The target was an archaeal 4-vinyl reductase 4VR domain-containing protein.

Target sequence: MEIDEINEDILNDINKNIQNDSSNIKSLKGFEIICESMVYKILDIFGKNSLLSMLYQTGSGPGEVIAKRIKEKHNKEEFGIFEALEILMTELKDFYSIQIREVQLNSDQTRIIIENFCFLREPSKRREKLQPGKAFCRVNKGYFETAFRKLLGNKVKKIEINFLHDDPEKNVCVEEMIFYHNSDKV

Starting minibinder sequence: MSFLDKMSLEELAALVKRQSEAFLKELAEAEGDPDSKTVRFFRPWLDKMNDNFAKFVEKEKRRKQ

In silico complex, binder last:
Amino acid sequence: MEIDEINEDILNDINKNIQNDSSNIKSLKGFEIICESMVYKILDIFGKNSLLSMLYQTGSGPGEVIAKRIKEKHNKEEFGIFEALEILMTELKDFYSIQIREVQLNSDQTRIIIENFCFLREPSKRREKLQPGKAFCRVNKGYFETAFRKLLGNKVKKIEINFLHDDPEKNVCVEEMIFYHNSDKV
Amino acid sequence: MSFLDKMSLEELAALVKRQSEAFLKELAEAEGDPDSKTVRFFRPWLDKMNDNFAKFVEKEKRRKQ
Repeated sequence: MEIDEINEDILNDINKNIQNDSSNIKSLKGFEIICESMVYKILDIFGKNSLLSMLYQTGSGPGEVIAKRIKEKHNKEEFGIFEALEILMTELKDFYSIQIREVQLNSDQTRIIIENFCFLREPSKRREKLQPGKAFCRVNKGYFETAFRKLLGNKVKKIEINFLHDDPEKNVCVEEMIFYHNSDKV
Repeated sequence: MSFLDKMSLEELAALVKRQSEAFLKELAEAEGDPDSKTVRFFRPWLDKMNDNFAKFVEKEKRRKQ
């Protein structure tokens, strides 16, 4: 299966339609210390796998809520991948600033590499066990995977959103969103 | 050493819940709207987080039996 790269002009057009601005991203004042203490306590008592599962589910609940709100607002039950991304980023512009860095397409999957600055980034940077790509990014994974799953319906069979690396120069997380198409060979 | 690090799981969960409620109230007051976009974003996160913490408190109690 060959992978088709989308040229820079198309990526710039998609990013232009995503209406968000990192200067509007709100931060949680004072809440980070309490949450970090709870995270450490759960890690100590129950181990990493239990913590990661809990963090995923903590995000998945609100993910269902935002998807329901989007469906109601647009009077629509199923969305395209980029349509959903644009709407989510518009609805969440005060909490997430996303830019698309690269898109890789084939018949089996859509892979989107993004730059993400989110409300959790600054709290995570100050806390050793909450560093980008560690436990706390699991919350965002649960949130977006669930929201997309609800919005895309049967268009995809699986969604994986993964941290790739930190980009301190741009002050963003580099992440991937992989949408595995629900292929019909009829 | 943080005072929070010495608290039990149950004490921390109660504190997180109390602070979550105070946090949402302060956000609503600062924006003049209990249904502001900010409150609507954080409420489901905090509700789900507190539900999950309560489940871990119950799990810890059962392991001590």

All structures and binding effects described here were predicted by a model, and none is an experimental finding.

The first variant combined F23W, F41Y and K59M, and it greatly underperformed the starting design in silico. Binder Trp23 and Met59 kept their predecessors' partners, while Tyr41 exchanged packing against target Tyr96 for a hydrogen bond to it. Next door, binder Arg40 lost contact with target Arg69. The added hydroxyl may have suited this largely hydrophobic patch poorly, although it was not tested alone.

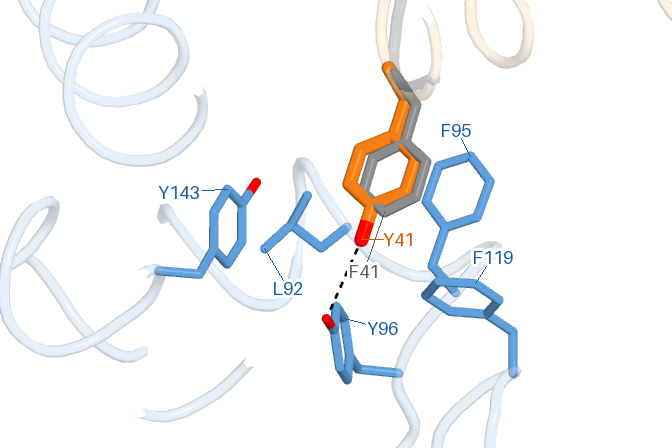
F41Y with target Leu92, Phe95, Tyr96 and Phe119, showing the old side chain in gray, the new in orange and the target in blue. Each close-up shows one of several predicted models, with close polar atoms joined by dashes; the text follows the consensus of the predictions, so the two can differ.

With W45M, N52Y and F56M, predicted affinity decreased sharply. Binder Trp45 had touched target Gly59, Pro62, Phe119, Val139 and Tyr143, but methionine reached only Pro62 and Val139. Binder Tyr52 gave up the hydrogen bonds to target Met54 and Thr58, and Met56 retained only target Phe46. Thinner packing along binder helix 3 was a plausible cause.

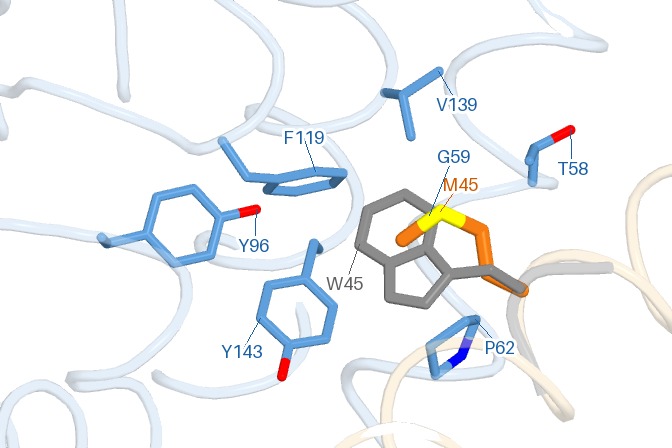
W45M among target Gly59, Pro62, Phe119, Val139 and Tyr143.

Pairing S20V with W45Y lowered predicted affinity. Binder Val20 rested on target Phe31, which serine had only grazed. Binder Tyr45 hydrogen-bonded to target Tyr96 but no longer reached Gly59 or Phe119, suggesting that the new contacts did not make up for those lost.

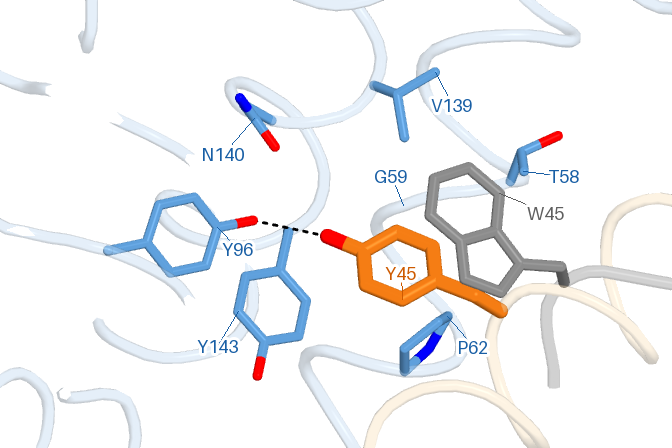
W45Y beside target Pro62, Tyr96, Val139 and Tyr143.

A variant carrying W45N and K48E underperformed in silico. The binder's small, polar Asn45 touched only target Pro62, and its Glu48 lost lysine's contact with target Gln57. Much of the nonpolar surface beneath the tryptophan was probably left uncovered.

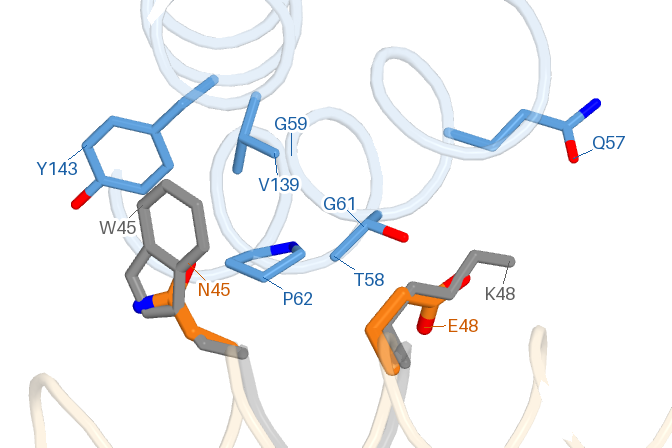
W45N and K48E with target Gln57, Thr58, Pro62 and Val139.

L4K and L9F left predicted affinity essentially unchanged, so the starting design remained the current lead. Binder Lys4 only brushed target Ile33, Ile34 and Ser37, where leucine had packed. Binder Phe9 stayed against target Met38, Lys41 and Phe46 while trading Ile45 for Ile42. Either both sites were tolerant or their effects cancelled.

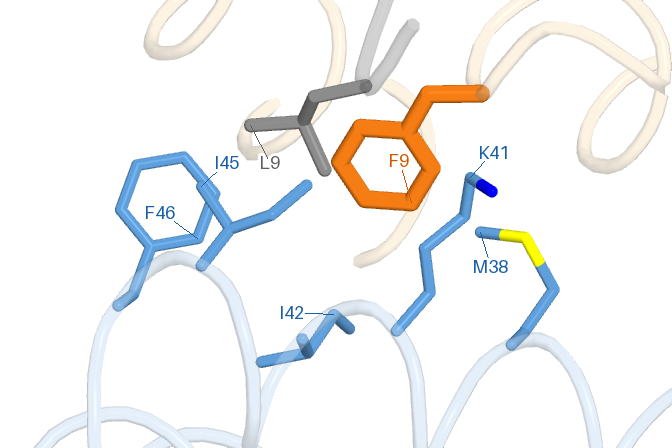
L9F near target Met38, Lys41, Ile42, Ile45 and Phe46.

Predicted affinity fell steeply with F41M, P44V and K59R. Binder Met41 contacted target Tyr143 instead of Tyr96, Val44 lost proline's contact with target Val65, and Arg59 stayed on target Phe46. Binder Arg40 also let go of target Arg69. Replacing a flat ring and a rigid proline together may have changed how this part of helix 3 sat.

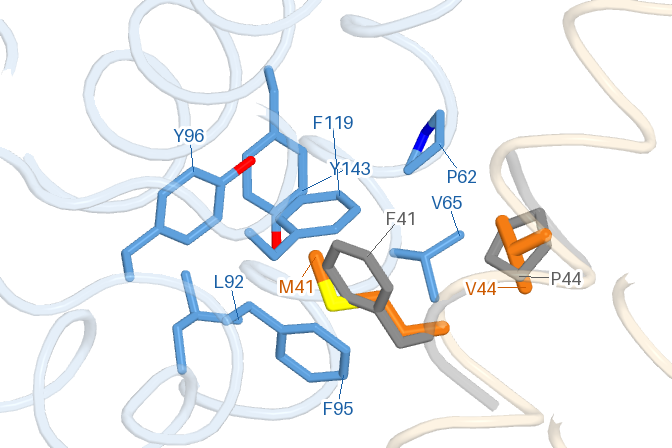
F41M and P44V with target Pro62, Val65, Tyr96 and Tyr143.

The M7D and R40D variant underperformed by a wide margin in silico. Binder Met7, in a loop, and Arg40 had made backbone hydrogen bonds to target Lys41 and Arg69, respectively. Acidic residues might seem suited to those positive partners, but the new complex could not be modelled reliably, so its contacts offered no explanation.

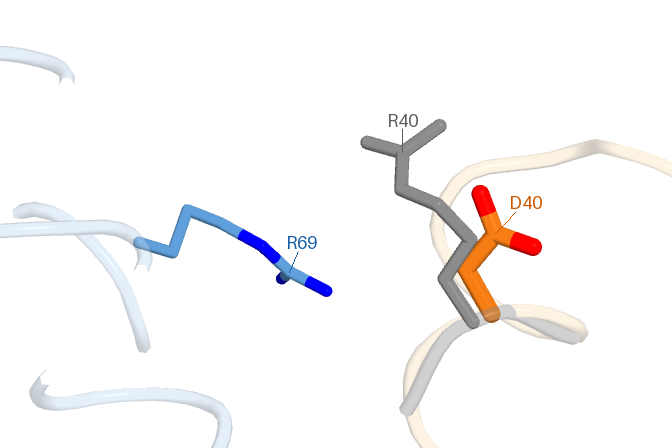
R40D and target Arg69.

F23Y with T38Y made no appreciable difference to predicted affinity. Binder Tyr23 kept its packing on target Leu28 and Phe31 and added a hydrogen bond to the Ser27 backbone. Binder Tyr38 extended beyond target Phe95 to Lys26 and Asp94. The cost of removing water from polar groups may have offset these gains, and neither mutation was kept.

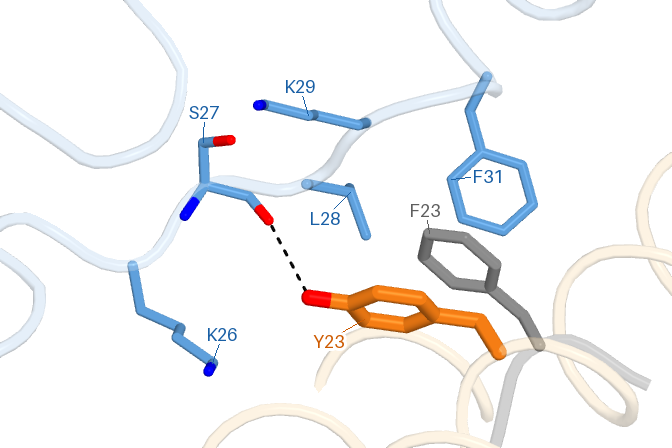
F23Y alongside target Ser27, Leu28 and Phe31.

Introducing E31Y and R40Y decreased predicted affinity. Binder Tyr40 removed a positive charge from beside target Arg69 and hydrogen-bonded to it. However, binder Glu31 had formed a salt bridge with target Lys26, and its replacement found no lasting partner. That loss may have outweighed any relief from repulsion.

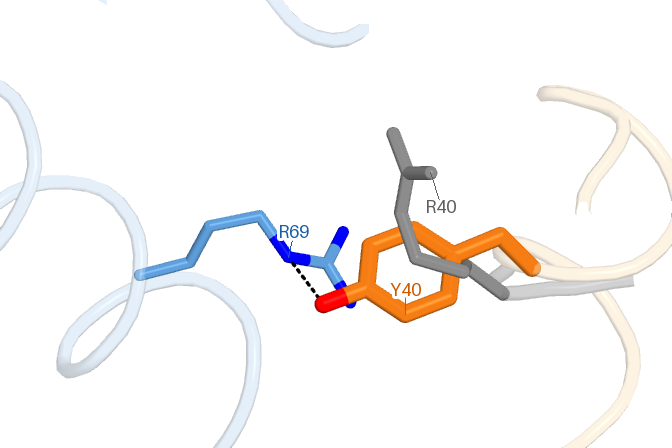
R40Y next to target Arg69.

T38L, F41M and P44I produced a large decrease in predicted affinity. Binder Leu38 stayed on target Phe95, but Met41 lost target Leu92 and Tyr96, and Ile44 lost target Val65. Binder Arg40 again parted from target Arg69. This strengthened the inference that binder Phe41, Pro44 or both helped to seat the helix.

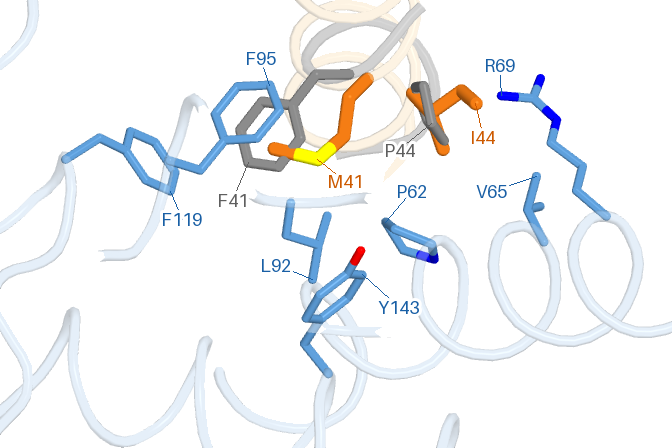
F41M and P44I among target Pro62, Val65, Leu92 and Phe95.

The variant with M49I and N52L outperformed the starting design in silico and became the current lead. Binder Asn52 had hydrogen-bonded to target Thr58 and the Met54 backbone, whereas leucine packed against Met54, Gln57 and Thr58. Binder Ile49 kept target Phe31 and Thr58 but lost Cys35. Nonpolar packing may have served the middle of helix 3 better than hydrogen bonds that compete with water, though neither mutation could be credited separately.

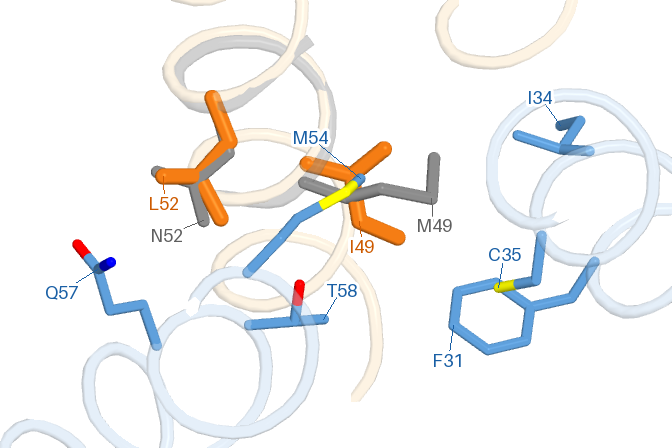
M49I and N52L with target Phe31, Cys35, Met54, Gln57 and Thr58.

Adding L9M, A22I and F42Y increased predicted affinity over the current lead, and all three were carried forward. In that lead, binder Leu9 had touched target Ile45 and Phe46, and the longer, flexible methionine also reached Met38 and Lys41. Binder Ile22 grazed target Leu11, Asn15 and Ser27, where alanine had no stable contact. Binder Tyr42 kept target Phe95 and Phe119 but lost Leu28 and Phe31. Binder Met1 and Phe3 newly met target Ile14, so broader packing near the binder's N-terminus may have contributed.

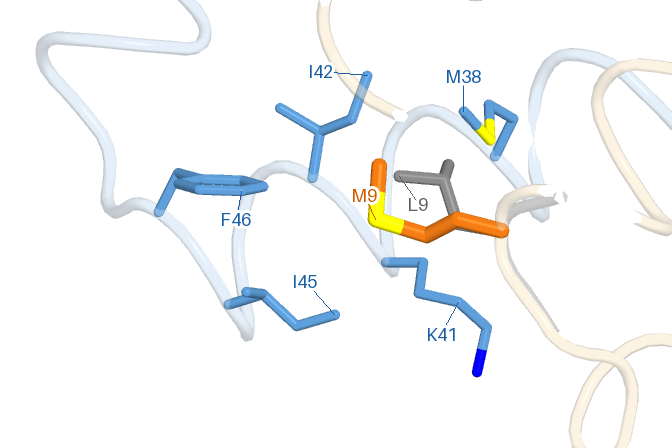
L9M with target Met38, Lys41, Ile45 and Phe46, the previous binder superimposed on the new pose.

M1P, F23Q and R63K performed on a par with the current lead in silico and were not retained. Binder Pro1 lost target Ile14, while Gln23 exchanged packing on target Ile25 and Ser27 for a hydrogen bond to the Lys29 backbone. Binder Lys63 reproduced arginine's contacts with target Ile45 and Phe46. A new hydrogen bond from binder Tyr42 to the target Lys26 backbone may have helped balance the losses.

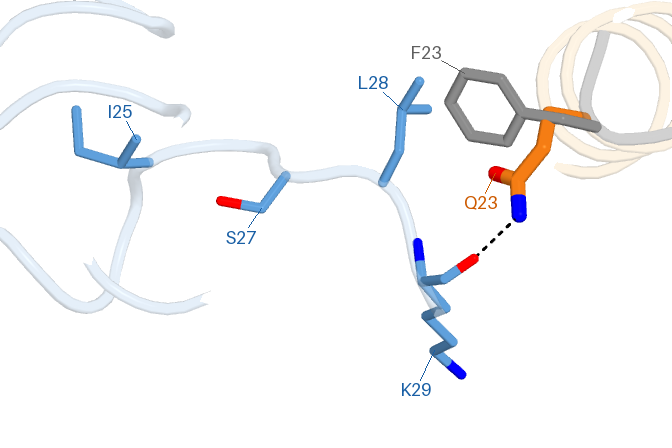
F23Q beside target Ile25, Ser27, Leu28 and Lys29.

With V16F, P44M and F53L, predicted affinity dropped far below that of the current lead. Binder Phe16 additionally reached target Met38, and Met44 kept proline's partners, but Leu53 lost target Cys35 and Ile42. Crowding at binder position 16, lost backbone rigidity at 44 and a gap at 53 were all possible causes.

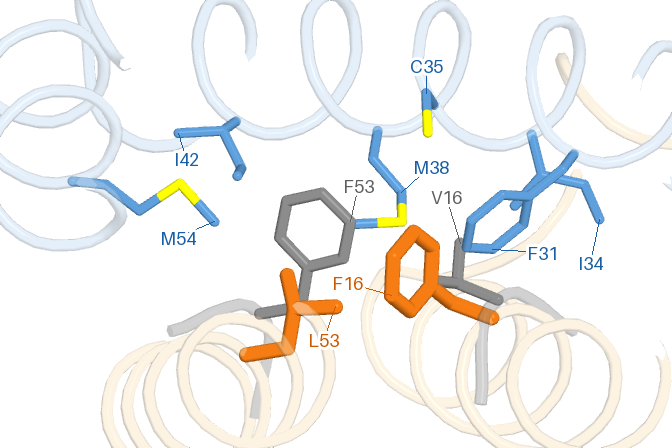
V16F and F53L with target Phe31, Cys35, Met38, Ile42 and Met54.

Together, W45F and L52V underperformed the current lead in silico. Binder Phe45 held target Pro62, Val139 and Tyr143 but lost Thr58, Gly59 and Phe119. The binder's shorter Val52 reached target Met54 but no longer Gln57 or Thr58. Shrinking both side chains at once may have left too little packing around target Thr58.

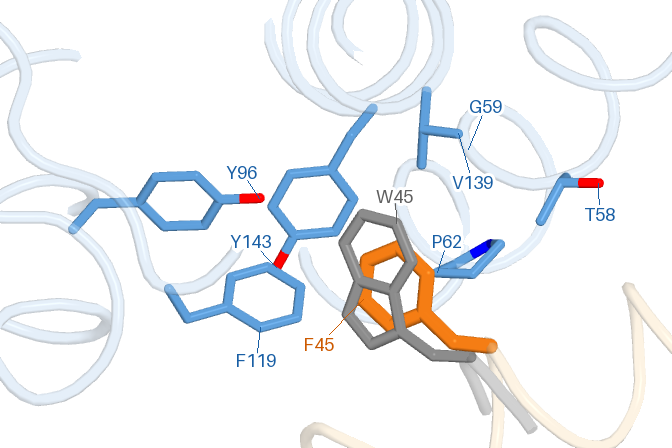
W45F among target Thr58, Gly59, Pro62, Val139 and Tyr143.

R40Q, W45F and K55E held predicted affinity roughly level, leaving the current lead in place. Binder Phe45 shed the same contacts as before, Gln40 only skimmed target Arg69 where arginine had made a backbone hydrogen bond, and position 55 still had no consistent partner. This pointed to L52V as a cause of the preceding decrease, although the charge changes here could have masked a cost of W45F.

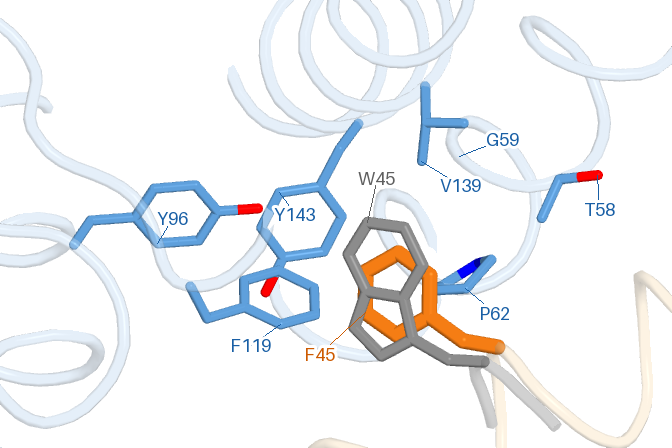
W45F with target Thr58, Pro62, Phe119, Val139 and Tyr143.

The best design overall carried L9M, A22I, F42Y, M49I and N52L. It far outperformed the starting design in silico, and its interface was predicted with confidence.

Final sequence: MSFLDKMSMEELAALVKRQSEIFLKELAEAEGDPDSKTVRFYRPWLDKINDLFAKFVEKEKRRKQ

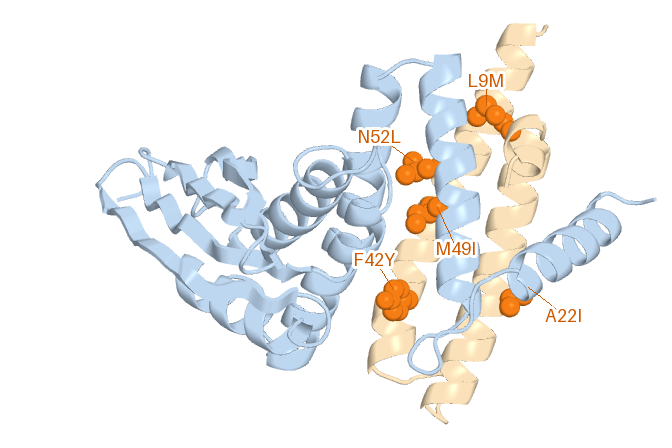
The final complex, with the target in pale blue, the binder in pale orange and side chains that differ from the start as orange spheres.

The predictions favored a broad hydrophobic face centered on binder helix 3. Aromatic Phe41 and Tyr42 met target Phe95 and Phe119, and binder Pro44 lay against target Pro62 and Val65. Binder position 45 suited a large ring, with tryptophan reaching furthest and phenylalanine tolerated in one combination. The binder's aliphatic Ile49 and Leu52 covered target Thr58, while its Phe53 and Phe56 shared target Ile42 and Met54. On helix 2, nonpolar Met9, Leu12 and Val16 extended the face along the target from Phe31 to Phe46.

The predictions disfavored combinations that replaced binder Phe41 or Pro44, put a nonaromatic residue at 45, shrank 52, 53 or 56, or placed aspartates at 7 and 40. Binder positions 1, 4 and 63 appeared more forgiving. Added hydrogen bonds brought no dependable gain in predicted affinity, and the designs that fared best preserved the hydrophobic packing.